The binder covered a surface of the target, a metalloregulator ArsR/SmtB family transcription factor, made up of a largely polar helix, two neighbouring strands and the loop joining those strands. The binder itself was a helical minibinder of 77 residues.

Target sequence: MDAIVFALLCKALSDSNRVKIVELLVNGEMCGCKLLDNLQITQPTLSHHMKILSECGLVKSRRVWKNIYYSLNCETLTAFQNYVEHLKCGPSCMALAEGDLC

Starting design: GPPEWIMYLGPYLDDPEFARAFTEALDSNSDEAYAAFADVLRREAGFTEEQAAEIARDLREHRAYFKAWWREYLALQ

In silico complex, binder last:
């Protein structure tokens, strides 16, 4: 993952409803109706959010008849987590509590 | 409440052929346009004939709801 892809994922997660959708999907796939029951938004707004999350690769979908099931893309989420893990203070930055760097 | 099947067609909402058939059915409210929409559901989304007919009837029965739904969705894009 590079900085451009990371920034796109950050932009996708810059909305509190989209963050909540990701949180709801942590424990397994959910249908759109169940997601909507946990959110205070309209159906068209949910469809808009799911499009954003799907296009950046955070969410996957599968359809069975009139039902759609959403799940997290674990590969994308893991890559995002790993990138964030490397955005931590180094030894010189952490020393700022005792000096005037960082 | 209103039928919720439209949110389950999320992958198809941006497909130009689906969007055109959907809006033409709502705008014209004609038997021919609903039949064309059912054909698109079968070809593009893989619905059976019976399933596509059910969705097309639902679209017709809740026409005002789906016109407003589509307008709100497009405004978000």
């Amino acid at each position: 993952m590079d900085a451009i892809v990371f920034a796109l994922l950050c932009k996708a997660l810059s909305d509190s409803n989209r963050v909540k959708i990701v949180e709801l999907l942590v424990n397994g796939e959910m249908c759109g109706c169940k997601l909507l029951d946990n959110l205070q938004i309209t159906q068209p707004t949910l469809s808009h959010h799911m499009k954003i999350l799907s296009e950046c690769g955070l969410v996957k979908s599968r359809r069975v008849w009139k039902n759609i099931y959403y799940s997290l893309n674990c590969e994308t989420l893991t890559a995002f987590q790993n990138y964030v893990e490397h955005l931590k203070c180094g030894p010189s930055c952490m020393a700022l509590a005792e000096g005037d760097l960082c | 409440g209103p039928p919720e099947w439209i949110m389950y067609l999320g992958p198809y909402l941006d497909d130009p052929e689906f969007a055109r058939a959907f809006t033409e059915a709502l705008d014209s409210n004609s038997d021919e346009a609903y039949a064309a929409f059912a054909d698109v559901l079968r070809r593009e989304a893989g619905f059976t004939e019976e399933q596509a007919a059910e969705i097309a009837r639902d679209l017709r029965e809740h026409r005002a709801y789906f016109k407003a739904w589509w307008r709100e969705y497009l405004a978000l894009q």

At the start, binder helix 4 ran along target T42 to H48, while helix 1 reached target Q43 and K66 to I68. Binder F47, Q51 and I55 gathered around target W65. All structures and outcomes were computed rather than measured, with each effect judged by comparing predicted interfaces.

Y8W, in binder helix 1, gave a large predicted gain. The tyrosine had rested against target K66, N67 and I68, whereas the tryptophan lay against R63 and I68, and the backbone of binder M7 gained a hydrogen bond to target Y70. The broader ring probably covered the strands better. This mutant became the working design.

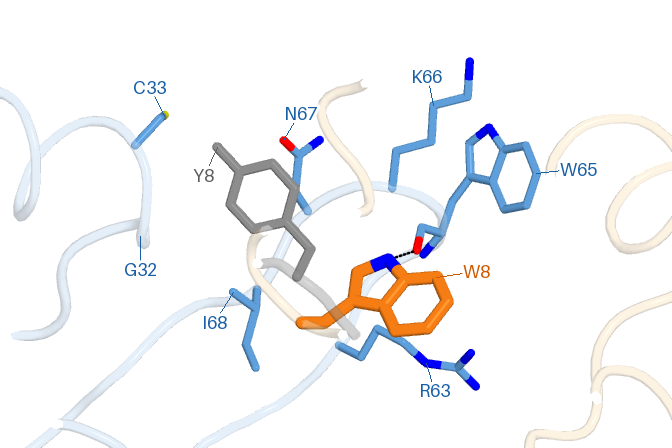
Y8W is shown near target R63, K66, N67 and I68, with the old side chain gray, the new one orange and target residues blue. Each close-up shows one of several predicted models, with close polar atoms joined by dashes; the description keeps to bonds found in a majority of the models.

G10Q, also in helix 1, left predicted affinity about the same. Glutamine reached target K51 where glycine had made no lasting contact, but the bond from binder M7 to target Y70 disappeared. Gains and losses along the helix may have cancelled, and the change was not kept.

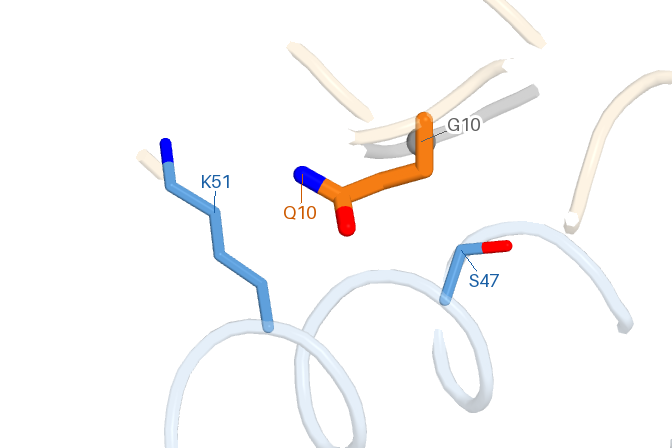
G10Q is shown with target S47 and K51.

With W5Y/Q51F, in helices 1 and 4, the modelled interaction became much weaker. Both new rings kept their target partners, K66 and W65, and F51 also met target R63. However, binder A45 lost its backbone hydrogen bond to R63 and binder F47 left W65, suggesting a disturbed fit around the target loop.

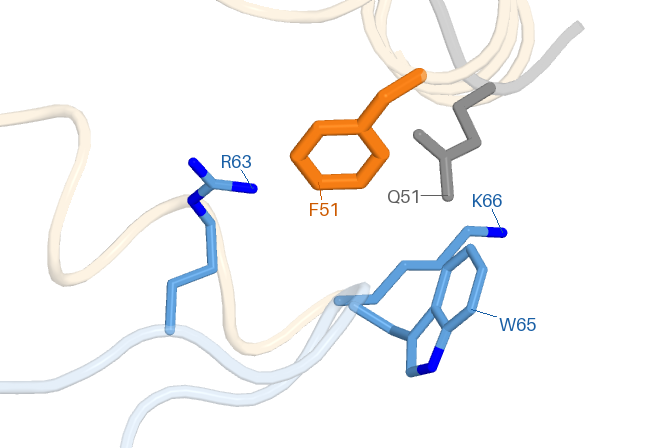
Q51F is shown with target R63, W65 and K66.

Q51K alone was predicted to diminish binding sharply. Glutamine had lain against target W65, but the mutant could not be placed reliably. Repulsion from nearby target R63 and K66 was plausible, although no contacts were available to support it.

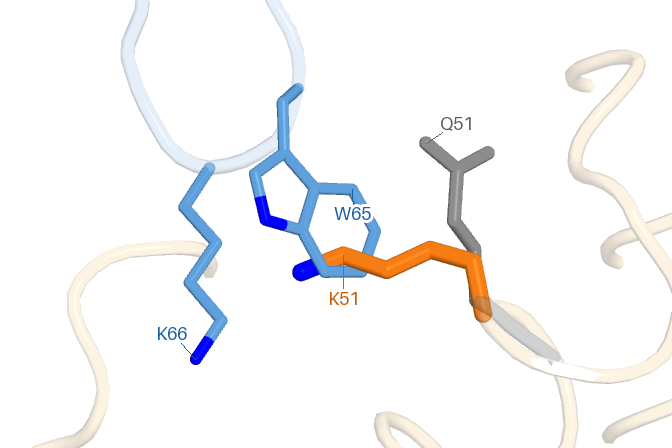
Q51K is overlaid on the working design's pose beside target W65 and K66.

E54F/E72V, both in helix 4, produced a large predicted loss. Binder E54 had formed a salt bridge with target K66, and binder E72 had hydrogen-bonded to target T42 and T45. Hydrophobic side chains could supply neither interaction, but the mutant had no dependable pose and the two effects could not be separated.

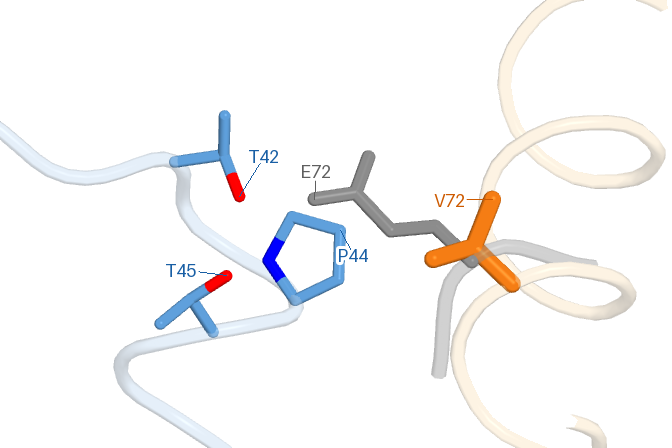
E72V is overlaid on the working design's pose beside target T42, P44 and T45.

Predicted affinity fell steeply with E54L/Y73D, in the same helix. Leucine stayed against target W65 but gave up the salt bridge to K66. Binder Y73 had covered target P44, S47 and H48, whereas the short aspartate only grazed P44, and binder Q77 lost its hydrogen bonds. Either change could have been responsible.

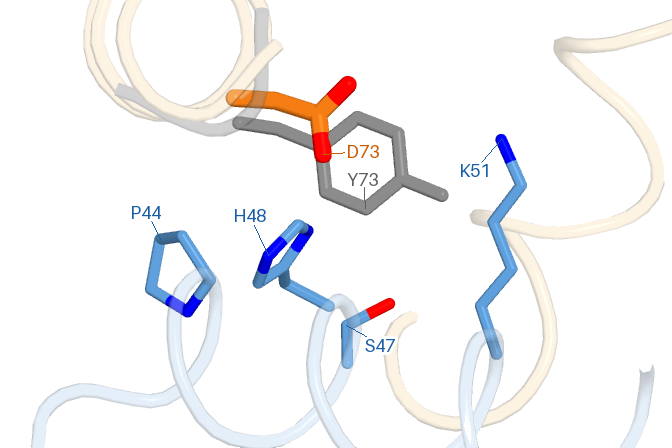
Y73D is shown with target P44, S47, H48 and K51.

I6V/M7G, in helix 1, strengthened the modelled interaction. Valine touched target Q43 as isoleucine had. Glycine shed the methionine's contacts with target G32, Q43, L46 and I68 but retained the backbone bond to Y70. The contacts did not explain the gain, though less bulk may have let the helix settle more comfortably. Both changes entered the working design.

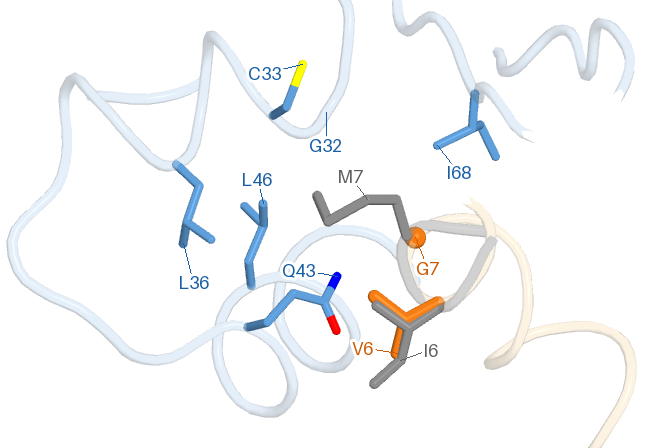
I6V/M7G is shown with target G32, Q43, L46 and I68.

For Q51D/D58E, in helix 4, the predicted loss was large. Aspartate still met target W65, and the longer acid at binder position 58 preserved the salt bridge to target K66. Binder E54, however, no longer nestled against either residue, so even modest substitutions appeared to upset the fit at this loop.

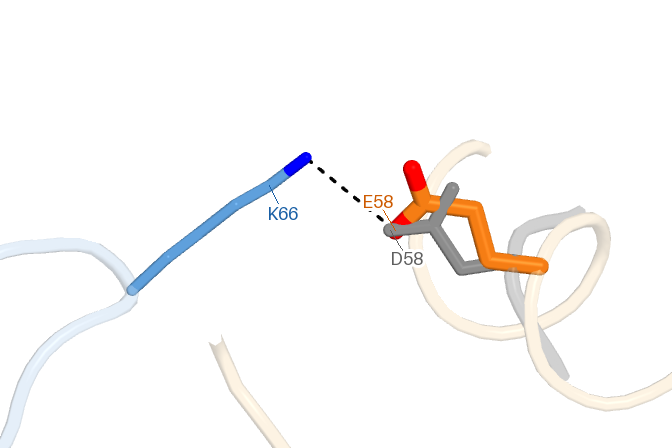
D58E is shown with target K66.

V6F/F47L, in helix 1 and the loop before helix 4, greatly decreased predicted affinity. Binder position 6 remained against target Q43. Binder F47 had spanned target R63 and W65, but leucine reached only W65. An aromatic face suits arginine, so its removal may have mattered, as may the added bulk at position 6.

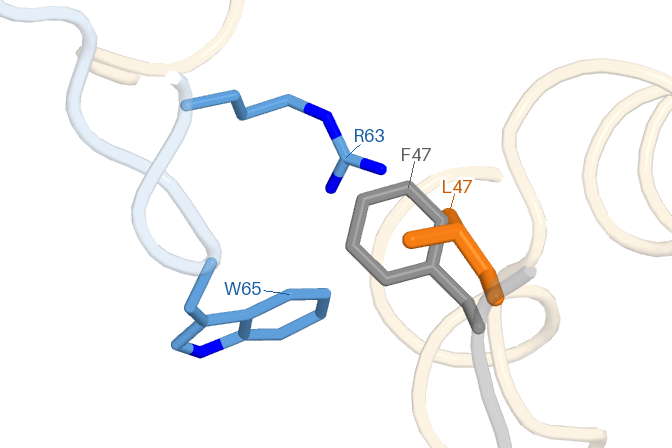
F47L is shown with target R63 and W65.

G10Q/P11F, in helix 1, was predicted to boost binding. Neither original residue had held a steady contact. Glutamine now hydrogen-bonded to target S47 and Y70, while phenylalanine lay across target S54, I68 and Y70. Because G10Q alone had been neutral in an earlier design, the new ring or its cooperation with glutamine was the likely source. The working design took on both changes.

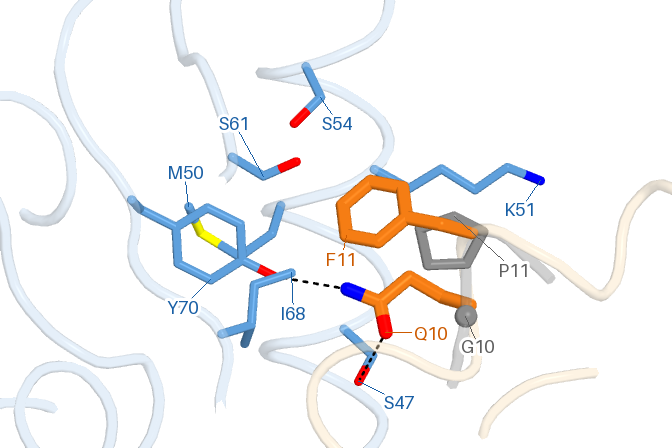
G10Q/P11F is shown with target S47, S54, I68 and Y70.

The modelled interaction weakened with F47L/I55M, in the binder loop and helix 4. Methionine kept the isoleucine's contact with target W65, while leucine again failed to reach target R63. This recurrence pointed to a preference for phenylalanine at position 47, although F47L was never tested alone.

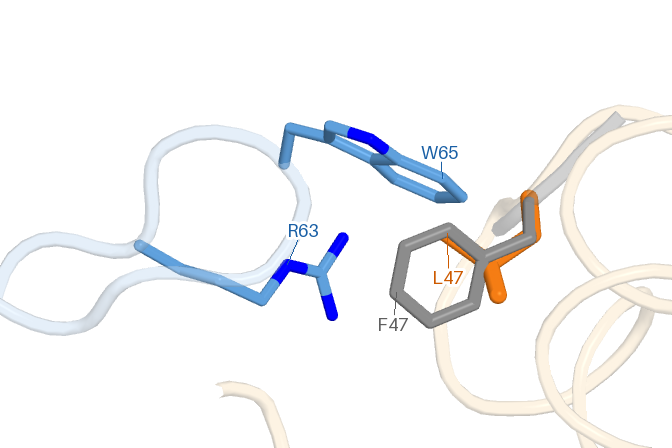
F47L is shown beside target R63 and W65.

G7V/Y65A, in helices 1 and 4, led to a large predicted loss. Valine added a contact with target I68, and alanine removed a marginal one with target Q43. Meanwhile, binder W5 and W8 lost hydrogen bonds to the backbone of target K66 and W65, respectively. The branched valine may have nudged helix 1, though Y65A could also have contributed.

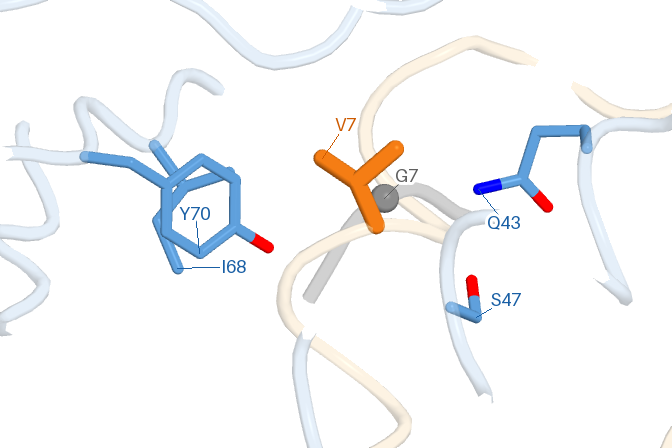
G7V is shown with target Q43, S47, I68 and Y70.

Predicted affinity decreased with G7R/F11I, both in helix 1. Arginine reached target G32 and C33 and kept the backbone bond to Y70. Isoleucine retained only target I68 from the patch that phenylalanine had covered. Reduced coverage, renewed bulk at position 7 or both could have accounted for the decline.

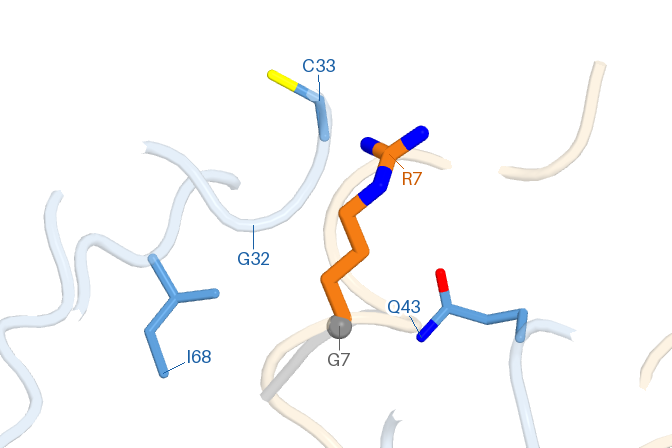
G7R is shown with target G32, C33, Q43 and I68.

L76Y, at the end of helix 4, made no appreciable difference to predicted binding. Tyrosine sat against target T45 and H48 like leucine and added a hydrogen bond to T45, but binder Q77 lost its bond to H48. The exchange appeared even, and leucine was retained.

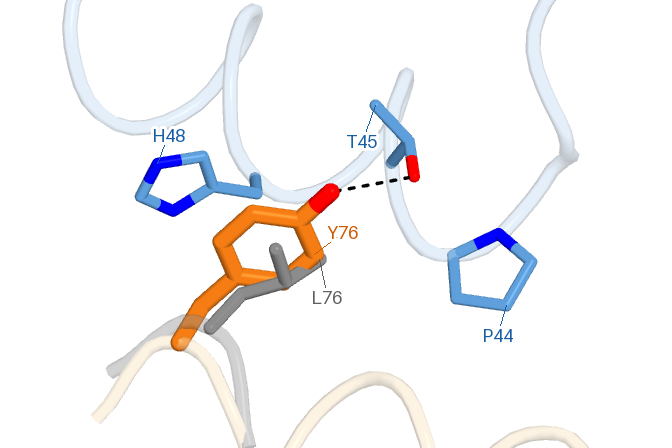
L76Y is shown with target P44, T45 and H48.

Y73Q, a turn earlier in that helix, made the modelled interaction far weaker. Glutamine bonded to the backbone of target P44 but did not replace the ring's contacts with S47 and H48. Binder Q10 also lost its bond to target S47. As with aspartate, a smaller polar side chain seemed unable to cover this stretch of helix.

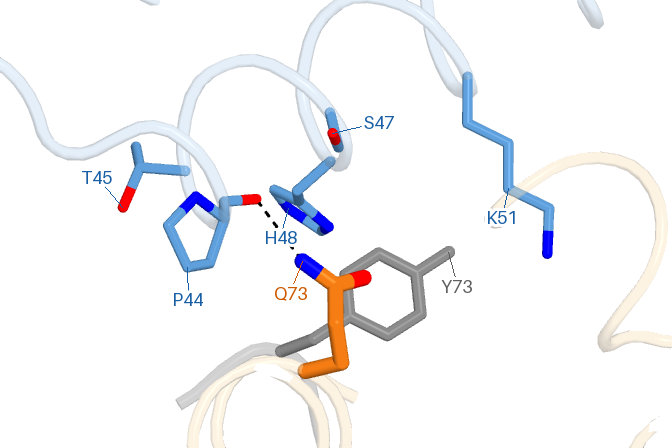
Y73Q is shown with target P44, S47 and H48.

W8T/F11A, in helix 1, was predicted to diminish binding severely. Neither small side chain held on to the target, whereas the rings had together covered target S54, R63, I68 and Y70. The binder shifted, and its backbone bonds to target K66 and Y70 disappeared, suggesting that the aromatic pair had anchored the helix.

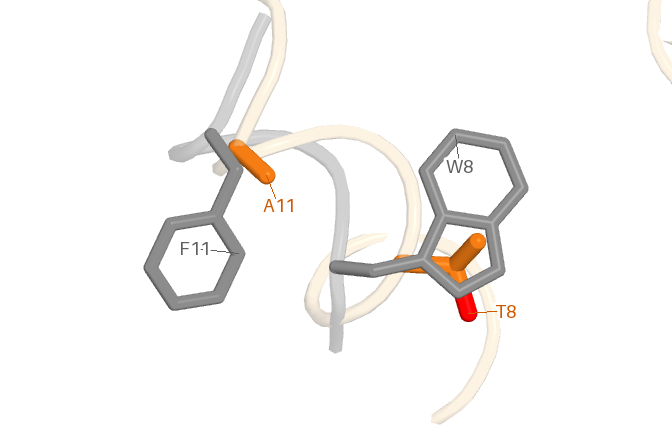
W8T/F11A is shown with the previous binder overlaid on the new pose and no target residue close enough to draw.

The best design overall carried I6V/M7G/Y8W/G10Q/P11F. Its interface was modelled with confidence, and its predicted binding was far stronger than that of the starting design.

Final design: GPPEWVGWLQFYLDDPEFARAFTEALDSNSDEAYAAFADVLRREAGFTEEQAAEIARDLREHRAYFKAWWREYLALQ

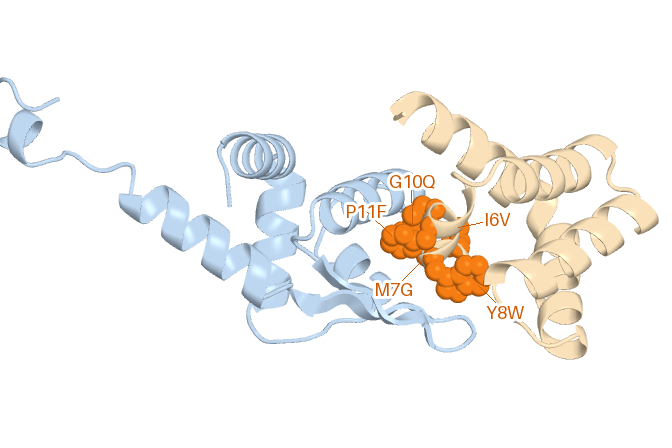
The final complex is shown with the target pale blue, the binder pale orange and side chains that differ from the start as orange spheres.

Overall, the predictions favored large aromatic residues at binder positions 8 and 11, covering the target strands around R63, I68 and Y70. These were accompanied by V6, G7 and a hydrogen-bonding Q10, each adopted as part of a pair. Around target R63, W65 and K66, the preferred arrangement kept binder F47, a neutral Q51, I55 and the acids E54 and D58. Along the target helix, it kept the ring of binder Y73 and the hydrogen bonds of E72, while position 76 accepted leucine or tyrosine. The clearest things to avoid were lysine at binder position 51 and a smaller polar residue at 73. Paired changes also argued against shrinking the rings at 8, 11 and 47, adding bulk at 7, and replacing the acids at 54 and 72 with hydrophobic residues.